The target is an SRPBCC domain-containing protein from Halobacteria, and the binder is an antibody Fv with a heavy and a light chain.

Target sequence: MRTIRTAVEIDASPSAVWDVLTDFSSYPAWNPHVPHASGDLRVGEAVDIVVRREGGKDRSMTVTITALEPERRLEWVGKLLSPRLFEGRHTLELEPLGEERTRLVNREELSGVFARFATTDEPERDYEAMNRALKTRVERAPSIA

Starting design: VH: QVQLQESGPGLVKPSETLSLTCTVSGFSDTNFALHWVRQAPGKGLEWLGVIFDSGVHLYNTPFTSRLTISVDTSKNQFSLKLSSVTAADTAVYYCARGDLVVFYHWGQGTLVTVSS VL: EIVLTQSPDFQSVTPKEKVTITCRASDSVGEFLHWYQQKPDQSPKLLIKHEDDPESGIPSRFSGSGSGTDFTLTINSLEAEDAATYYCQQISSDTITFGQGTKLEIK

The site spans strands, loops and a short stretch of helix. Target Leu80, Leu81, Leu85, Val113, Phe114 and Phe117 form a hydrophobic surface, accompanied by the positively charged Lys57, Arg59, Lys79 and Arg84. Residues are numbered sequentially along each chain, with no antibody numbering scheme. All structures and outcomes here are computed, not measured, so real binding may differ. Each design is compared with its parent, the best design up to that point.

What happens when heavy p.Leu58Gln puts a polar side chain into CDR-H2?

Prediction: A large gain in predicted affinity, and this design becomes the parent. Heavy Leu58 lies against target Leu81 and Leu85, whereas glutamine keeps only Leu85. Heavy Leu100 also loses touch with target Leu81. Reduced packing does not explain the gain, though an amide may suit a partly exposed position better than leucine does.

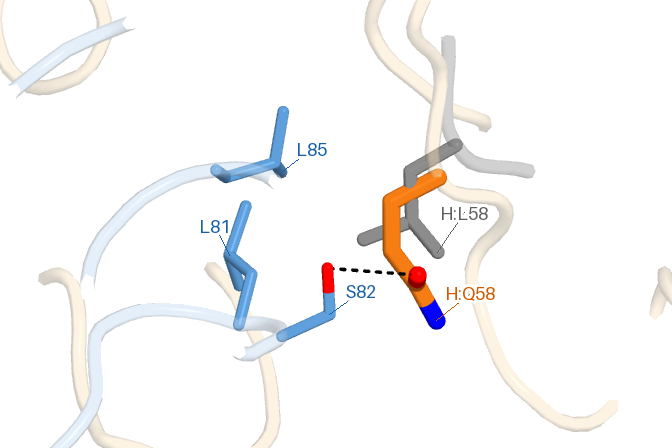
Heavy p.Leu58Gln is shown with the old side chain in gray, the new one in orange, and target Leu81, Ser82 and Leu85 in blue. Throughout, dashed lines are the polar contacts of just the one model drawn; the discussion ignores those that don't recur across predictions.

What does removing a CDR-H3 side chain with heavy p.Leu100Gly do?

Prediction: The mutation is predicted to destabilize the complex greatly. Heavy Leu100 rests on target Leu80, Leu85 and Phe114, and with glycine the antibody cannot be placed reliably. Glycine probably leaves this hydrophobic patch uncovered and may also loosen the loop.

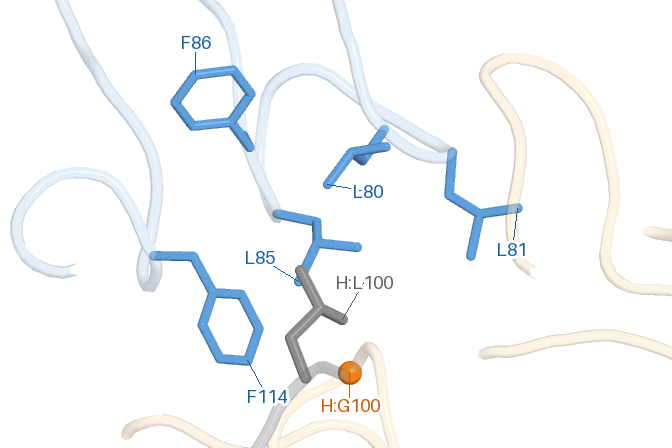
Heavy p.Leu100Gly is shown with target Leu80, Leu81, Leu85, Phe86 and Phe114.

How does glycine fare in CDR-H2, as heavy p.Ser54Gly?

Prediction: Predicted affinity is about the same, so the parent stays. Heavy Ser54 only grazes target Val113, and glycine has no lasting contact. Heavy Gln58 also slips off target Leu85, apparently at little cost.

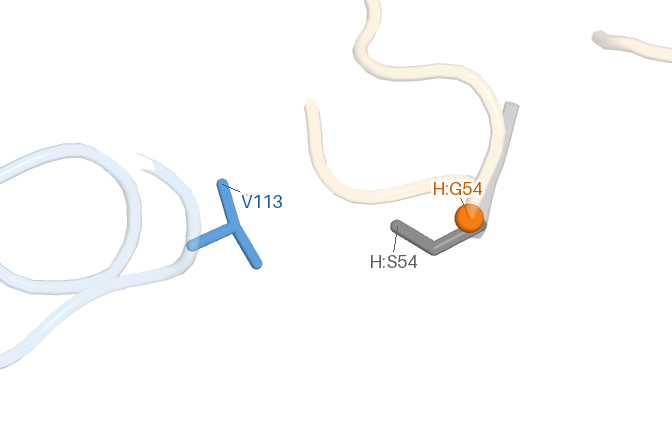
Heavy p.Ser54Gly appears beside target Val113.

Next door, what follows from removing a negative charge with heavy p.Asp53Gln?

Prediction: There is no appreciable predicted change, and the mutation is not kept. Neither side chain engages the target steadily, which may be why the charge matters little. Elsewhere, light Glu31 stops resting against target Arg59.

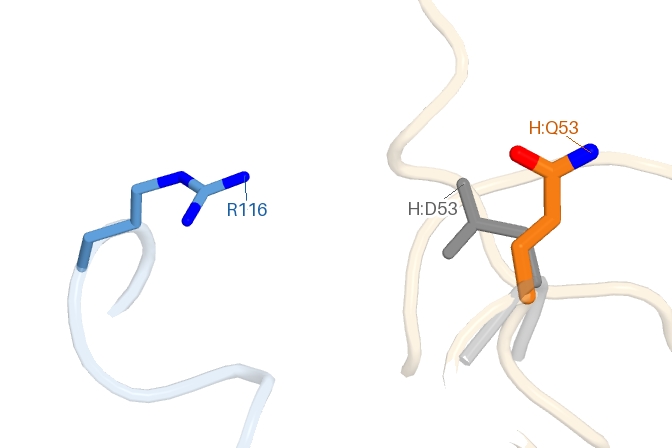
Heavy p.Asp53Gln is drawn with target Arg116.

What if light p.Ile91Phe brings an aromatic ring into CDR-L3?

Prediction: Predicted affinity is much lower. Light Ile91 fits against target Leu80 and Leu81, while the phenylalanine design has no dependable binding arrangement. Both residues are hydrophobic, so the likely problem is the size and shape of the rigid ring.

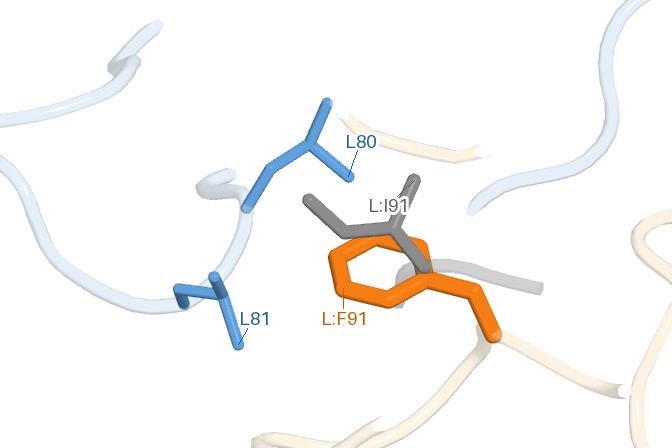
Light p.Ile91Phe is shown with target Leu80 and Leu81.

How does the complex respond to light p.Ser28Val in CDR-L1?

Prediction: Its predicted stability is essentially unchanged, and serine stays. Light Ser28 just brushes target Ser60, whereas valine settles against target Asp48 and Ser60. Meanwhile, heavy Asn31 loses its contact with target Phe117. The changes may offset each other, or a nonpolar group may simply earn little against polar partners.

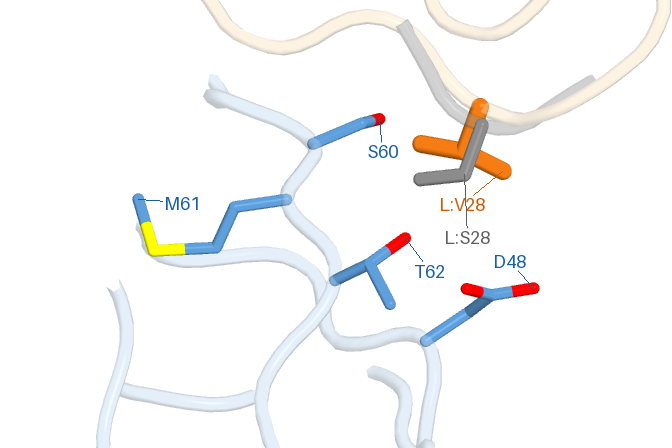
Light p.Ser28Val appears with target Asp48, Ser60, Met61 and Thr62.

What comes of enlarging a CDR-H2 side chain with heavy p.Val56Tyr?

Prediction: A large predicted loss. In the parent, heavy Val56 nestles among target Arg84, Leu85 and Val113. With tyrosine, the placement of the antibody becomes uncertain, suggesting that a space suited to compact valine cannot take a long aromatic side chain.

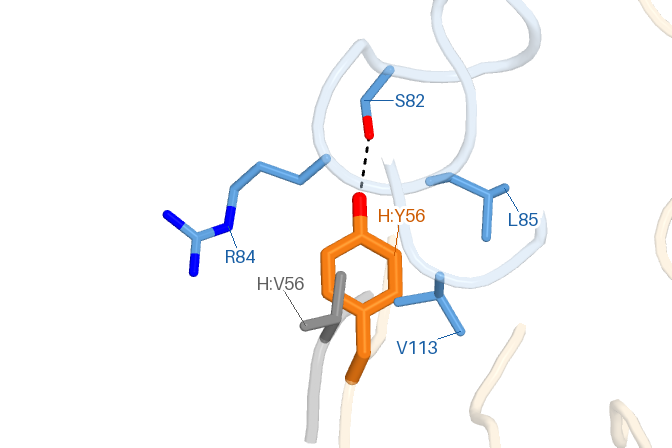
Heavy p.Val56Tyr is drawn with target Ser82, Arg84, Leu85 and Val113.

In the same loop, what does heavy p.Phe52Arg do by trading a ring for a positive charge?

Prediction: Predicted affinity holds roughly level, and the parent is retained. Heavy Phe52 contacts target Leu85, Val113 and Phe114. Arginine keeps the Val113 and Phe114 contacts and hydrogen-bonds to the Val113 backbone, its long stem plausibly standing in for the ring.

The surroundings shift too. Heavy Ala33 replaces heavy Asp99 against target Phe114, heavy Val101 replaces heavy Asn31 against target Phe117, and heavy Gln58 moves from target Leu85 to Ser82. These exchanges appear to balance.

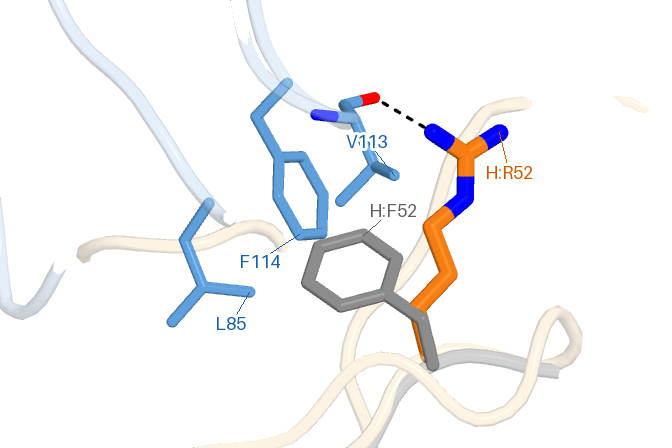
Heavy p.Phe52Arg is shown with target Leu85, Val113 and Phe114.

What is the effect of adding a methyl group to CDR-L1 with light p.Gly30Ala?

Prediction: The mutation is predicted to stabilize the complex and is carried forward. Alanine, like glycine, only skims target Ser60, but its neighbors change. Light Val29 now leans on target Ser60 and Met61, light Glu31 gains a backbone hydrogen bond with target Arg59, and light Asp27 no longer sits close to the like-charged target Asp48. Alanine restricts the backbone more than glycine does, so it may favor a loop shape that fits the target better.

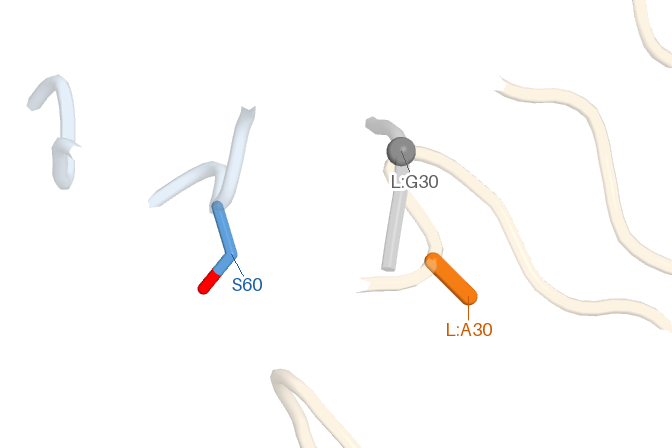
Light p.Gly30Ala appears beside target Ser60.

How does a leucine-to-glutamine swap play out in CDR-H3, as heavy p.Leu100Gln?

Prediction: Predicted affinity is far lower. The parent's contacts with target Leu80, Leu85 and Phe114 give way to a complex that cannot be modelled with confidence. Glutamine has the length to reach this patch, but its amide would probably shed water without finding hydrogen-bond partners in return.

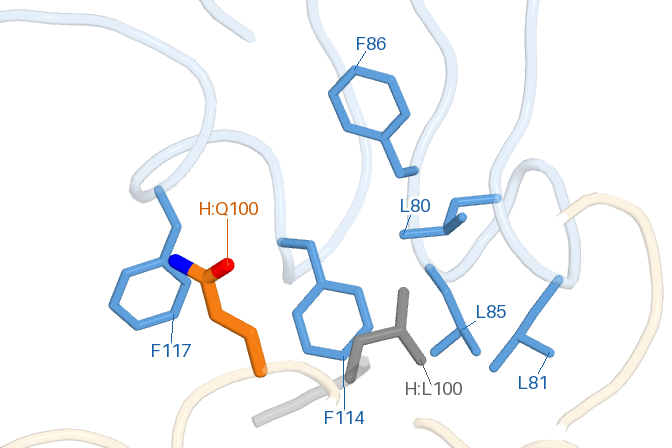
Heavy p.Leu100Gln is drawn with target Leu80, Leu81, Leu85, Phe86, Phe114 and Phe117.

What happens when light p.Thr95Ser takes a methyl group out of CDR-L3?

Prediction: A predicted gain, making this design the new parent. Threonine and serine both make only marginal contact with target Leu81, so the contacts do not explain the result. An unbranched side chain might let the loop settle more easily.

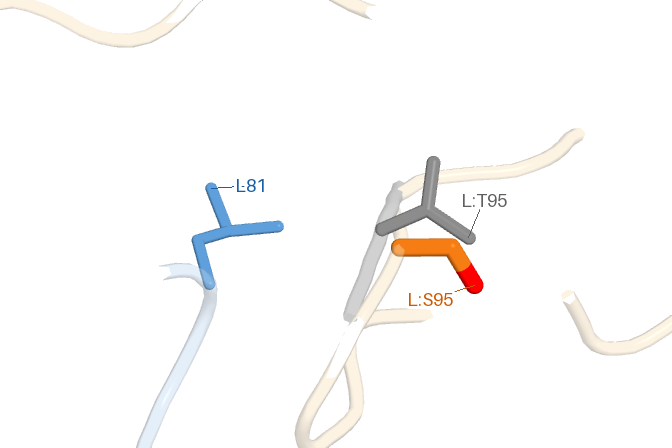
Light p.Thr95Ser is shown beside target Leu81.

What about light p.Ser92Val, which puts a branched, nonpolar residue in that loop?

Prediction: This is predicted to destabilize the complex severely. Light Ser92 forms a backbone-to-backbone hydrogen bond with target Leu81, and the valine design has no well-defined position on the target. Valine has the same backbone groups, but its branching may crowd or bend the loop enough to spoil their alignment.

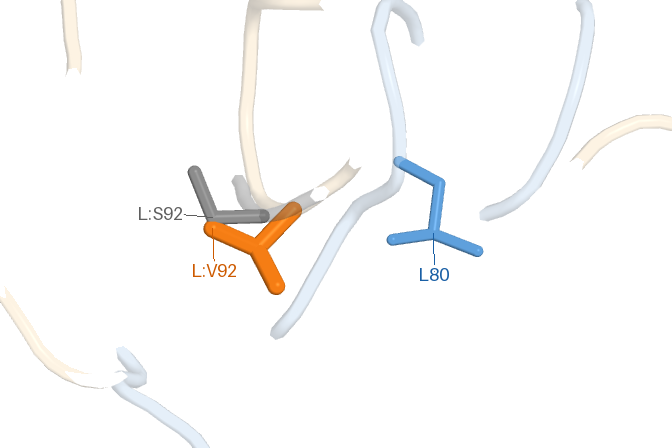
Light p.Ser92Val appears with target Leu80.

What does a negative charge do in CDR-H3, introduced by heavy p.Leu100Asp?

Prediction: The predicted loss is large. Leucine covers target Leu80, Leu85 and Phe114, whereas aspartate yields no trustworthy model of the complex. Burying a carboxylate among nonpolar side chains is generally costly, and that is a likely cause here.

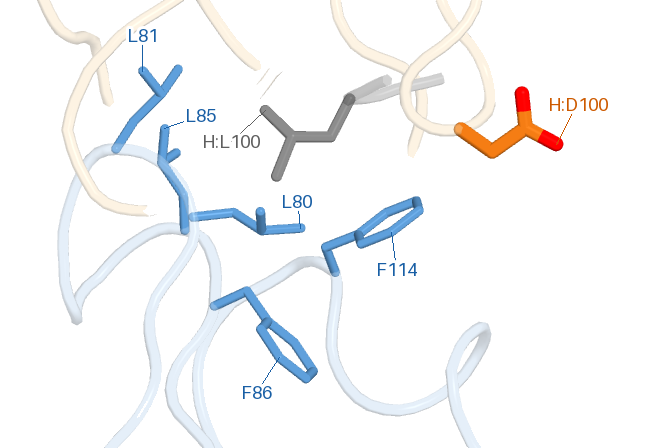
Heavy p.Leu100Asp is laid onto the parent's pose, with target Leu80, Leu81, Leu85, Phe86 and Phe114.

What results when light p.Asp52Glu lengthens an acidic side chain in CDR-L2?

Prediction: Predicted affinity is much lower. Glutamate keeps aspartate's salt bridge to target Lys57 and adds packing against it. However, light Val29 in CDR-L1 loses its contacts with target Asp48, Ser60 and Met61. The longer side chain may preserve the charge pair at the price of displacing the neighboring loop.

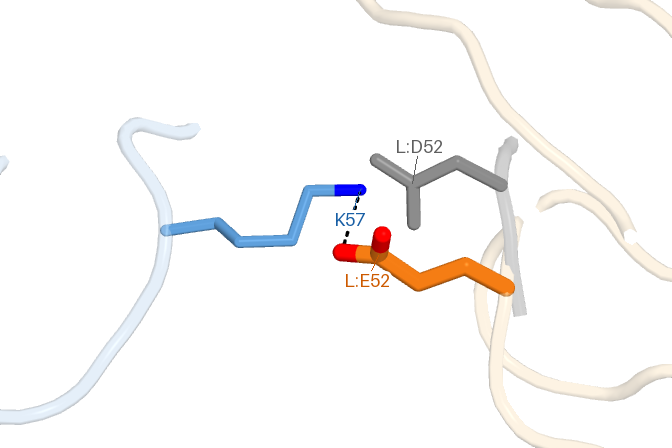
Light p.Asp52Glu is drawn with target Lys57.

How does CDR-L1 respond to the larger side chain of light p.Ala30His?

Prediction: A predicted loss, so alanine stays. Histidine presses against target Ser60, which alanine hardly reaches, but the backbone hydrogen bond between heavy His57 and target Arg84 disappears. The added bulk may shift how the whole antibody sits.

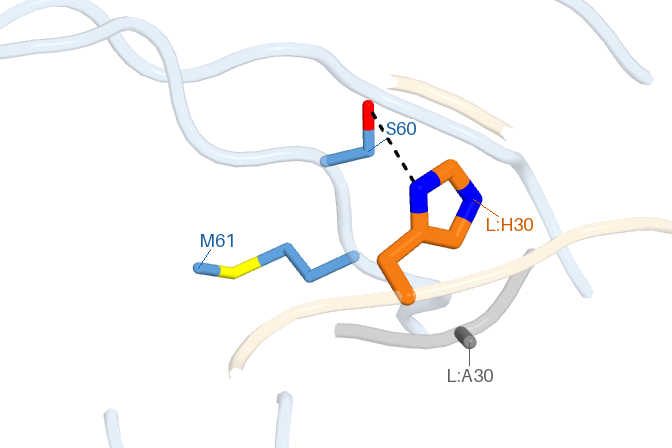
Light p.Ala30His is shown with target Ser60 and Met61.

What happens when heavy p.Leu100Ile replaces the CDR-H3 leucine with its isomer?

Prediction: The mutation is predicted to destabilize the complex strongly and is not kept. Isoleucine still meets target Leu85 and Phe114 but loses Leu80. With size and hydrophobicity nearly unchanged, the position of the branch seems to be what matters.

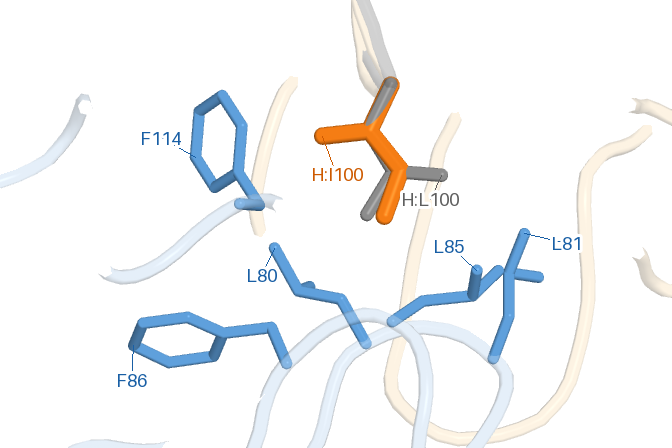
Heavy p.Leu100Ile appears with target Leu80, Leu81, Leu85, Phe86 and Phe114.

The best design overall combines heavy p.Leu58Gln with light p.Gly30Ala/p.Thr95Ser. Its predicted affinity is much higher than that of the starting design, and its interface is modelled with confidence. In this model heavy Gln58 hydrogen-bonds to target Ser82, a possible reason for the preference over leucine.

Final design: VH: QVQLQESGPGLVKPSETLSLTCTVSGFSDTNFALHWVRQAPGKGLEWLGVIFDSGVHQYNTPFTSRLTISVDTSKNQFSLKLSSVTAADTAVYYCARGDLVVFYHWGQGTLVTVSS VL: EIVLTQSPDFQSVTPKEKVTITCRASDSVAEFLHWYQQKPDQSPKLLIKHEDDPESGIPSRFSGSGSGTDFTLTINSLEAEDAATYYCQQISSDSITFGQGTKLEIK

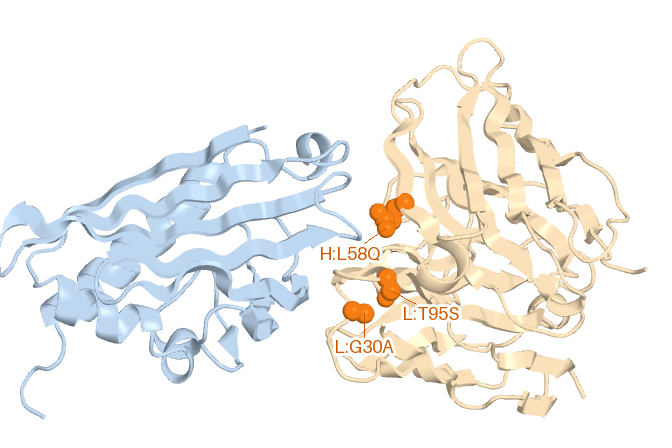
The whole final complex is shown with the target in pale blue, the binder in pale orange, and the side chains that differ from the start as orange spheres.

For this target, the predictions favor closely fitted hydrophobic side chains over the nonpolar surface. Heavy Leu100 spans target Leu80, Leu85 and Phe114, and is strongly preferred to glycine, glutamine, aspartate and even isoleucine. Light Ile91 against target Leu80 and Leu81, and heavy Val56 against target Arg84 and Val113, are best kept compact and aliphatic. Heavy position 52 is more tolerant, accepting phenylalanine or arginine, and heavy positions 53 and 54 and light position 28 show little preference among the residues tried.

Around that core, the favored design uses polar contacts: heavy Gln58 with target Ser82, light Asp52 with target Lys57, light Glu51 with target Lys57 and Arg59, and light Asp94 with target Lys79. Of these acidic residues only light Asp52 is varied, and there the shorter side chain is preferred. The predictions also favor small residues in the light-chain loops, with alanine at position 30 and serine at positions 92 and 95, while the backbones of light Ser92 and Ser93 pair with that of target Leu81. They argue against polar or reshaped side chains at heavy position 100, aromatic rings at heavy position 56 or light position 91, and extra bulk that adds a local contact while costing contacts elsewhere.